Changing a minibinder against a DUF234 domain-containing protein

The target was a DUF234 domain-containing protein from Phascolarctobacterium succinatutens, possibly just one domain of it. Its site combined helices bearing hydrophobic and acidic side chains with loops rich in polar and aromatic ones.

Target sequence: MESGDAGEIYQYVVKPELERFTSYVFEDVCQQYLRKQNRKHDLPFYFTKIGRWWNKTDEIDIMAVDYRQTQILLGECKYKHRSVEVKDLKHFLGKKVAQDKSLYYYFFSKAGYTEQAVAYAAEKGIKAVCLDELV

Starting binder, a 94-residue minibinder: GLELSYEDGILTITFEDGSTLEIKADPDEESAVLAEHEGEPYLIEIERNNNGDPTAYVTSLEAIYELNLKTNEWTRTPATEGQRVLLLERVRAQ

Backbone model:
């Protein structure tokens, strides 16, 4: 701690470490939102496990499954100041996930969505969530 | 409020008391700095805006400042509750 007047304590963190850490904070906020919705039974199904998922080619920020593992909620979190575009939603939908399951898609955005992205999400059945809905 | 400028690779944030924070900002590289002034948190992020321009986003509990690093033009918008909560969660996670 520095003793200072106009020279208040300033923290400076190198991009790679802070960016990874900050992304996890937003993902945690999104996951807590889903846990709240789960307790209220406001999701397409009730999940019993939730976490991050990955394989050799793809990563999913949030995956929640019911106890039978027949229903899967997939969540993608975009922590950027630019608006989510249709291309981002297409990339999300293109990720390889287990077949023969009921899939439900959630997208979470810090900065919101373009008008075209909102329309595309509605067309494809993606639940598009904005930052102010998470609090 | 804050005043923002960008010159010769240096982002300068000037607080109301006249003190300054200078940050080296490579417009070709994304970065982030978490700072504190007089007990108030500030998150400084360098990334590209919707037009692809390198841009500095300075988030405080009261407002978000956006400075285009190519044009040196900036705007201020009031912070939403979601933006305040997210900023505070990052501070607590430190």

All structures and outcomes here were computed, and none was confirmed by experiment. Each trial changed the best design so far and was compared with it, and only improvements were carried forward.

In the first trial, what F15L/E30P/A93E did was reduce predicted binding. The binder's strand residue 15 lost the target's Y10, and loop residue 30 lost its salt bridge to the target's K80. In the binder's helix, A93 had rested against the target's F21, whereas glutamate lay against V25 and near the like-charged D28. Any of these could have contributed.

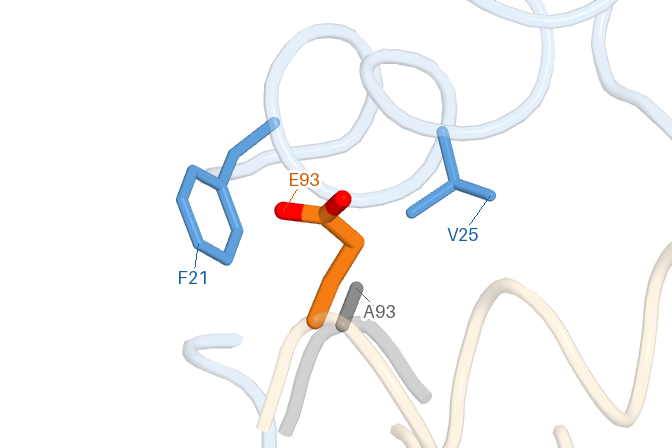
A93E with the target's F21 and V25, showing the old side chain in gray, the new in orange and target residues in blue. These views use one predicted model apiece and draw its polar contacts as dashes; the description keeps to bonds found in a majority of the models.

The A32I/V33W/R90I variant was predicted to bind better and was kept. Strand residue 32 moved from the target's L18 to E19 and T22, while its neighbour 33 stayed against Y12. Helix residue 90 traded arginine's hydrogen bond to the target's Y79 for contact with V25, retaining T22. Isoleucine plausibly suited that largely nonpolar patch, though no single change could be credited.

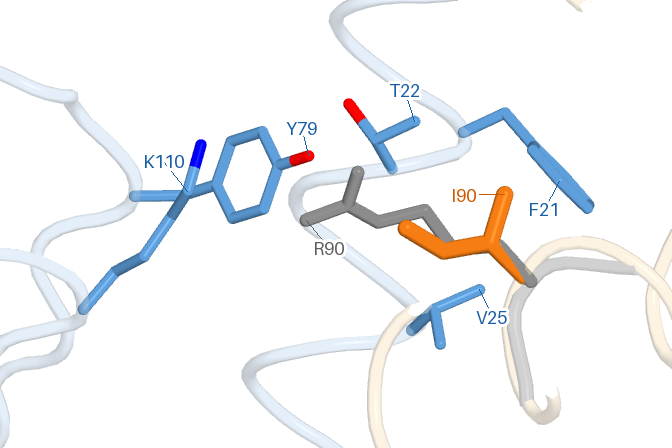
R90I with the target's F21, T22, V25 and Y79.

With N50Q on the binder, predicted binding went up, giving a new best design so far. Asparagine in this loop had touched the target's R82 and hydrogen-bonded to the backbone of S83. Glutamine, one carbon longer, kept both, nestled against S83 and added a hydrogen bond to the target's E85. That reach probably explained the gain, which came despite binder E45 losing its salt bridge to the target's K110.

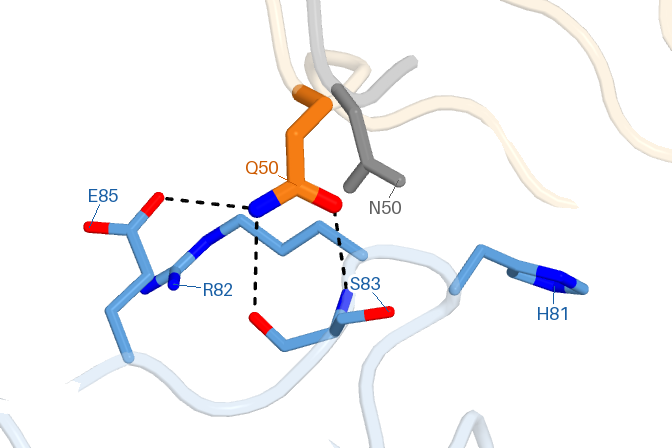
N50Q with the target's R82, S83 and E85.

The Q83E/V85L/I90A variant showed much poorer predicted binding. All three changes lay in the binder's helix. Residues 83 and 85 now only grazed their target partners, L131 and V135. Isoleucine 90 had covered the target's T22, V25 and Y79, but alanine met only F21.

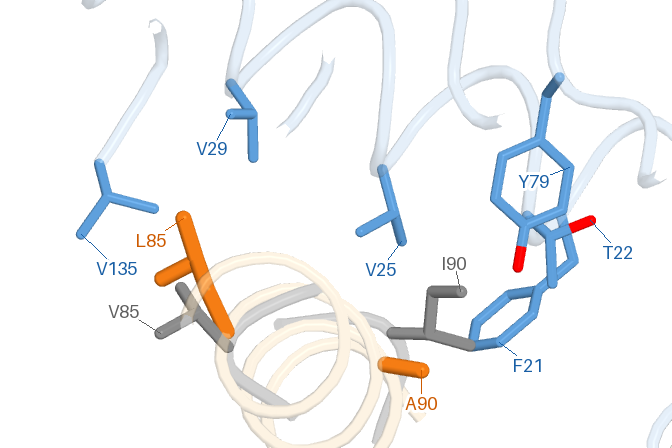
I90A and V85L with the target's F21, T22, V25, V29, Y79 and V135.

The binder was next changed by T20S/L21A/Y57R, and a large predicted impairment followed. Strand residues 20 and 21, formerly brushing the target's Q11, moved toward its A6 to I9 stretch as the pose shifted. Arginine 57 still met the target's H81, as tyrosine had, but binder E45 lost its hydrogen bond to that histidine. Losing the aromatic ring may have unsettled this region.

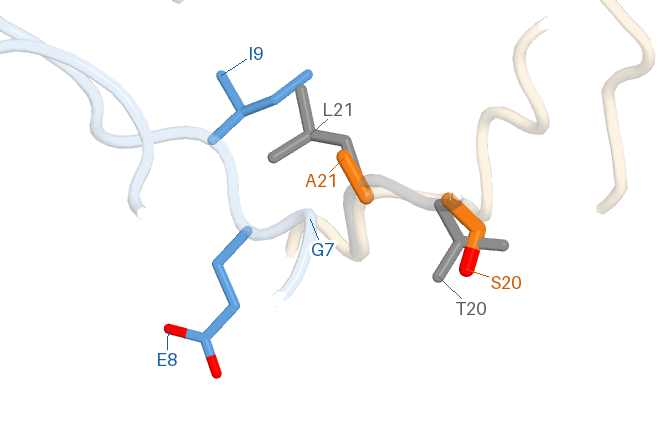
L21A and T20S with the target's G7, E8 and I9, the old binder laid onto the new pose.

Then came E30D/L34H/E47R, which greatly worsened modelled binding. The shorter aspartate 30 lost the salt bridge to the target's K80 yet stayed near the like-charged E19. Strand residue 47 left the target's K80 and H81 for a salt bridge with E19, and residue 34 gained a backbone hydrogen bond to K15. The pose shifted and binder Q50 lost the target's S83, so the new bonds apparently could not replace the hold on that loop.

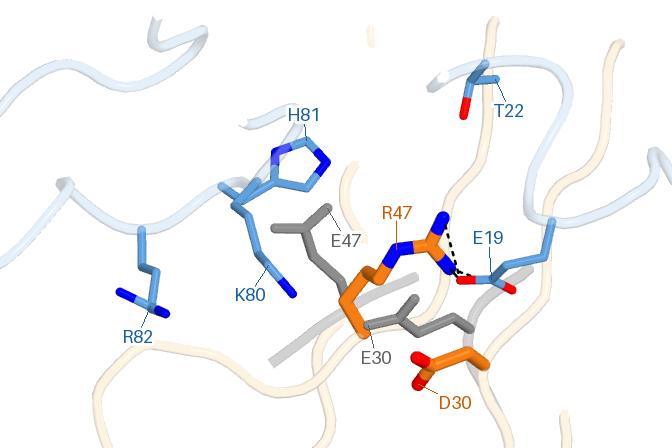
E47R and E30D with the target's E19, K80 and H81.

What I90A did alone was sharply reduce predicted binding. Again, contacts with the target's T22, V25 and Y79 gave way to F21. A methyl group was probably too small to cover this patch, and this change could by itself account for the Q83E/V85L/I90A result.

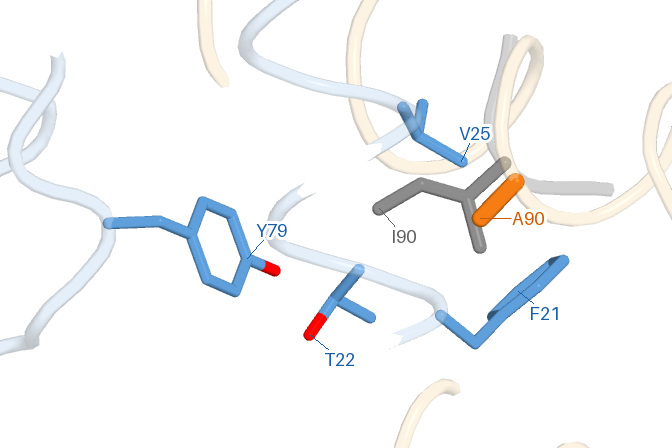
I90A with the target's F21, T22, V25 and Y79.

The E45K variant was predicted to bind far worse and was dropped. This strand glutamate had hydrogen-bonded to the target's Y79 and H81. Lysine touched both but bonded only to the Y79 backbone. The position seemed to need a hydrogen-bond acceptor, and a positive charge may also have fitted poorly near the target's K80 and K110.

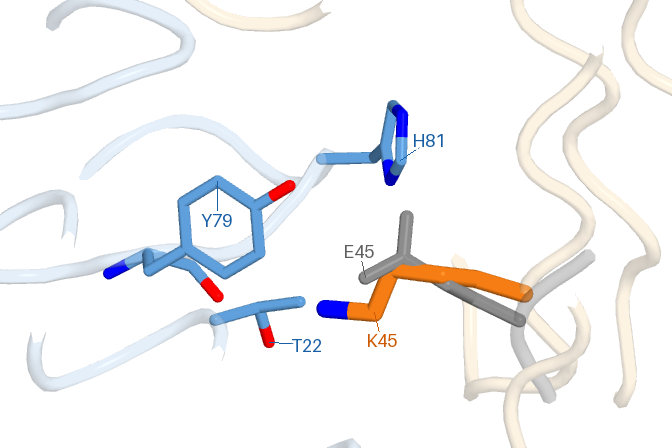
E45K with the target's T22, Y79 and H81.

With W33R/L86I/I90M on the binder, predicted binding fell steeply. Residue 33 slid from the target's V13 to V14, while methionine 90 kept isoleucine's partners. Helix residue L86 had lain among the target's F26, Y79, K110 and L131, but isoleucine lost F26 and K110 and picked up V29. Its earlier branch may have fitted less well, and binder E45 also lost the target's Y79.

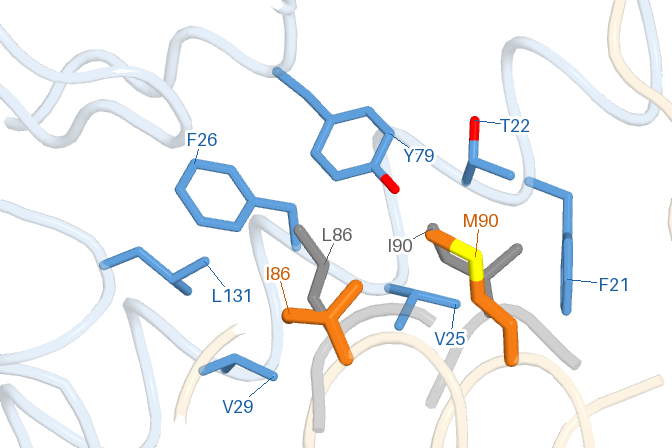
L86I and I90M with the target's T22, V25, F26, V29, Y79 and L131.

The E22L/H37A/G82A variant showed far poorer predicted binding, in a different pose. Binder residue 22 had no lasting contact before or after. Strand residue 37 lost the target's I9, and helix residue 82 lost its backbone hydrogen bond to D132. Glycine may have allowed a close approach that a side chain hindered.

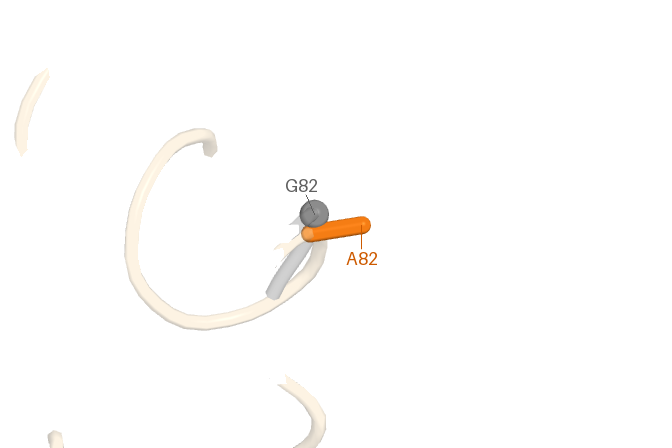
G82A with the old binder laid onto the new pose and no target residue close enough to draw.

The binder was then changed by I32A/Q83E/V85L. Predicted binding improved, and this became the best design so far. Restored alanine 32 lay against the target's L18 and E19 instead of E19 and T22, while binder L43 now reached T22. Residues 83 and 85 kept the target's L131 and V135, and binder E89 gained V25. The smaller residue 32 may have let the surfaces settle together.

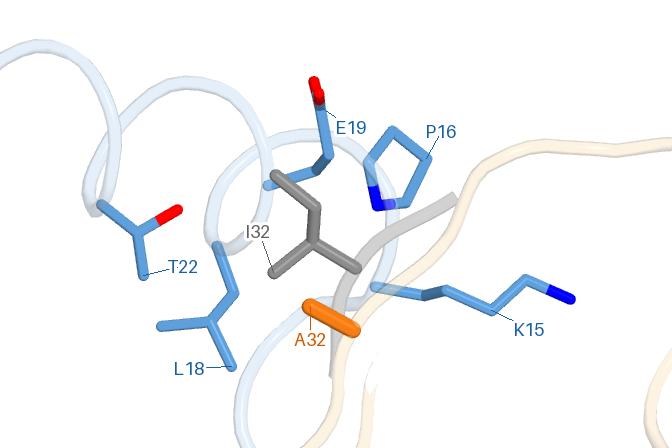
I32A with the target's L18, E19 and T22.

Next was E36A/E47W/I90Y, which worsened modelled binding considerably. Residue 36 stayed at the fringe of the interface. Tryptophan 47 added the target's Y79 to K80 and H81, and tyrosine 90 added F21, Y79 and hydrogen bonds. However, binder E30 lost its salt bridge to the target's K80, and binder Q50 lost some contact with S83. The bulky rings may have gained contacts at the expense of the wider fit.

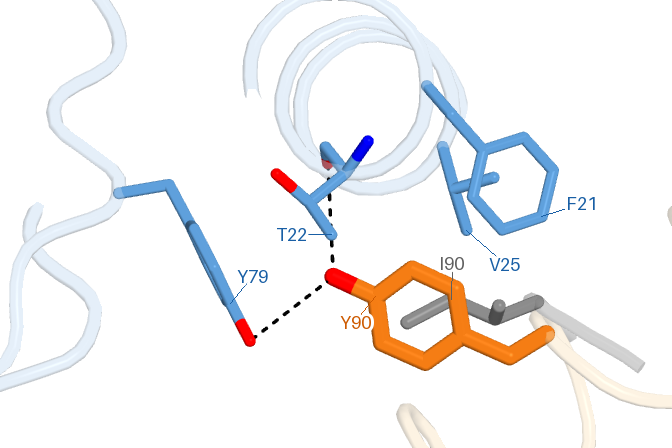
I90Y with the target's F21, T22, V25 and Y79.

What Q50R did was reduce predicted binding. Glutamine's hydrogen bonds to the target's S83 and E85 vanished, and arginine merely skimmed R82, forming no salt bridge with E85. Its length and the nearby positive charge probably made it a poorer match than either amide.

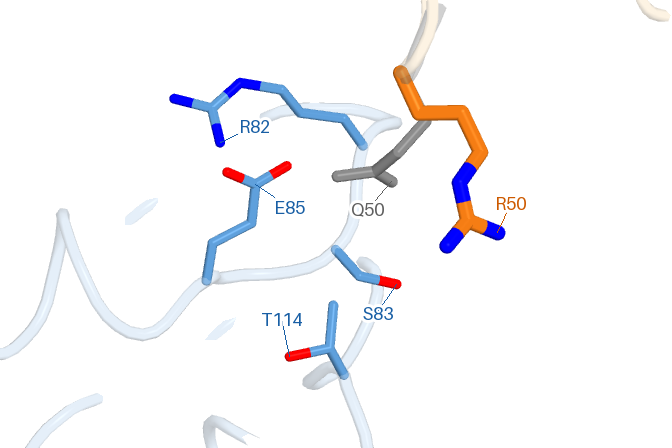
Q50R with the target's R82, S83 and E85.

The Y57M/G82Q/Q94N variant was predicted to bind much worse and was discarded. Residues 57 and 94 kept their target partners, H81 and F21. Glutamine 82 touched the target's L131, D132 and V135, but the hydrogen bonds to D132 from binder positions 80 and 82 disappeared. This again suggested, without isolating it, a preference for glycine.

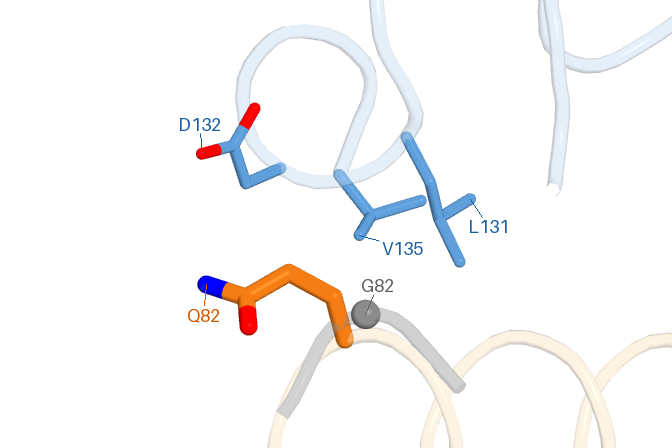
G82Q with the target's L131, D132 and V135.

With G18T/E83A/I90V on the binder, predicted binding dropped markedly. Strand residue 18 had no stable target contact either way. Alanine 83 only grazed the target's L131, against which glutamate had rested, and valine 90 still met T22 and V25. Shortening both helix side chains may have loosened the fit, but the contacts hardly explained so large a loss.

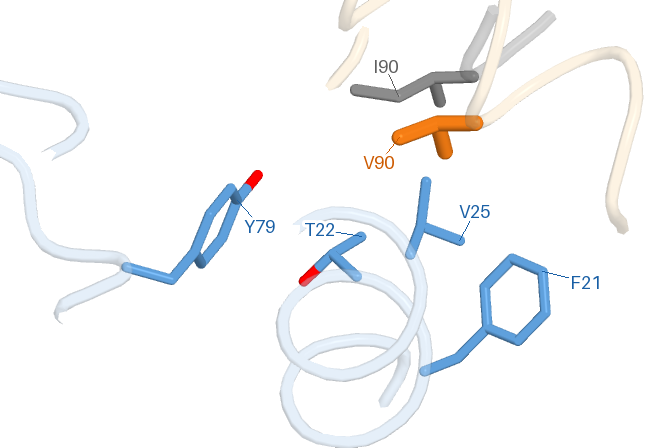
I90V with the target's F21, T22, V25 and Y79.

The E29D/H37V/E45V variant showed poorer predicted binding. Loop residue 29 remained out of steady contact, and residue 37 switched from the target's I9 to Y10. Valine 45 touched the target's H81 but could not make glutamate's hydrogen bonds to it or Y79, consistent with the lysine result.

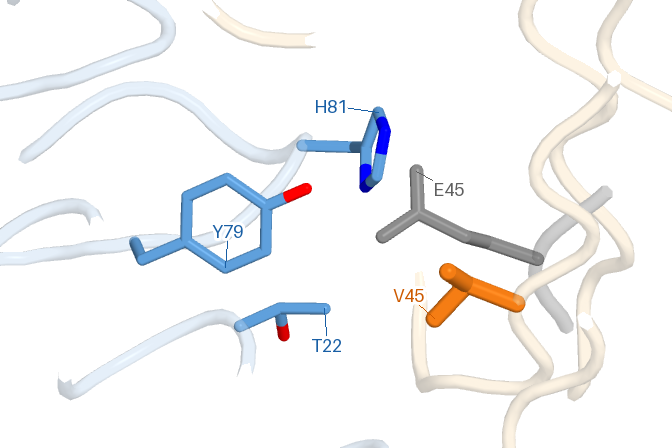
E45V with the target's T22, Y79 and H81.

The binder was changed by A32I, and predicted binding was impaired. Isoleucine traded the target's L18 for T22, which binder L43 then lost, suggesting crowding. Alanine was thus preferred in this background, and the earlier gain from A32I/V33W/R90I probably came from one or both of the other changes.

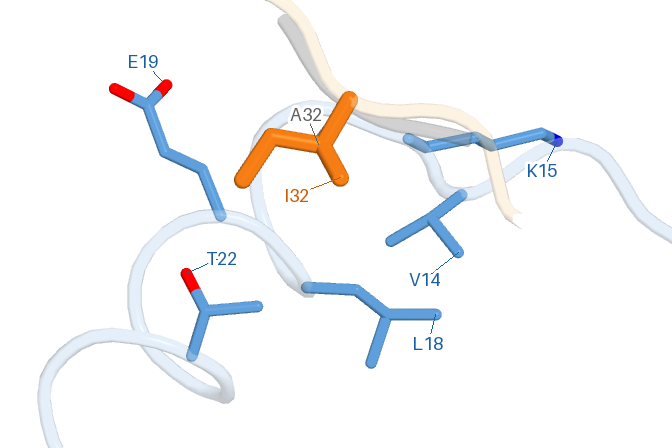
A32I with the target's L18, E19 and T22.

The best design overall came from the I32A/Q83E/V85L trial and carried V33W/N50Q/Q83E/V85L/R90I relative to the start. It was predicted to bind far better than the starting binder, with a confidently modelled interface.

Final binder: GLELSYEDGILTITFEDGSTLEIKADPDEESAWLAEHEGEPYLIEIERNQNGDPTAYVTSLEAIYELNLKTNEWTRTPATEGERLLLLEIVRAQ

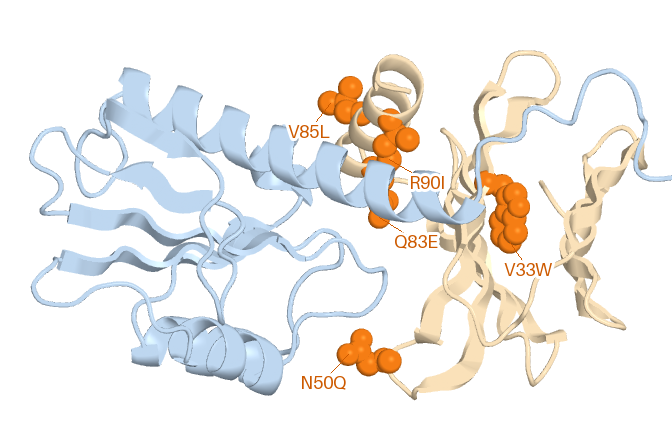
The final complex, with the target in pale blue, the binder in pale orange and side chains that differ from the start as orange spheres.

Against this target, the predictions favored a medium-sized hydrophobic residue at binder position 90, with isoleucine covering the target's T22 and V25, and a small one at 32, beside L18 and E19. Along the target's Y79 to E85 loop, they favored glutamate at binder position 45 for its hydrogen bonds and glutamine at 50 for its reach. Support was weaker, coming only from combined changes, for binder L86 against the target's F26 and L131, G82 against D132, E30 against K80, and E47 and Y57 against H81. Binder W33, E83 and L85 were retained without their own effects being isolated.

The predictions disfavored alanine at binder position 90, isoleucine at 32, lysine at 45 and arginine at 50. Variants that moved the pose or loosened the hold on the target's loop also fared poorly, even when they made new contacts elsewhere.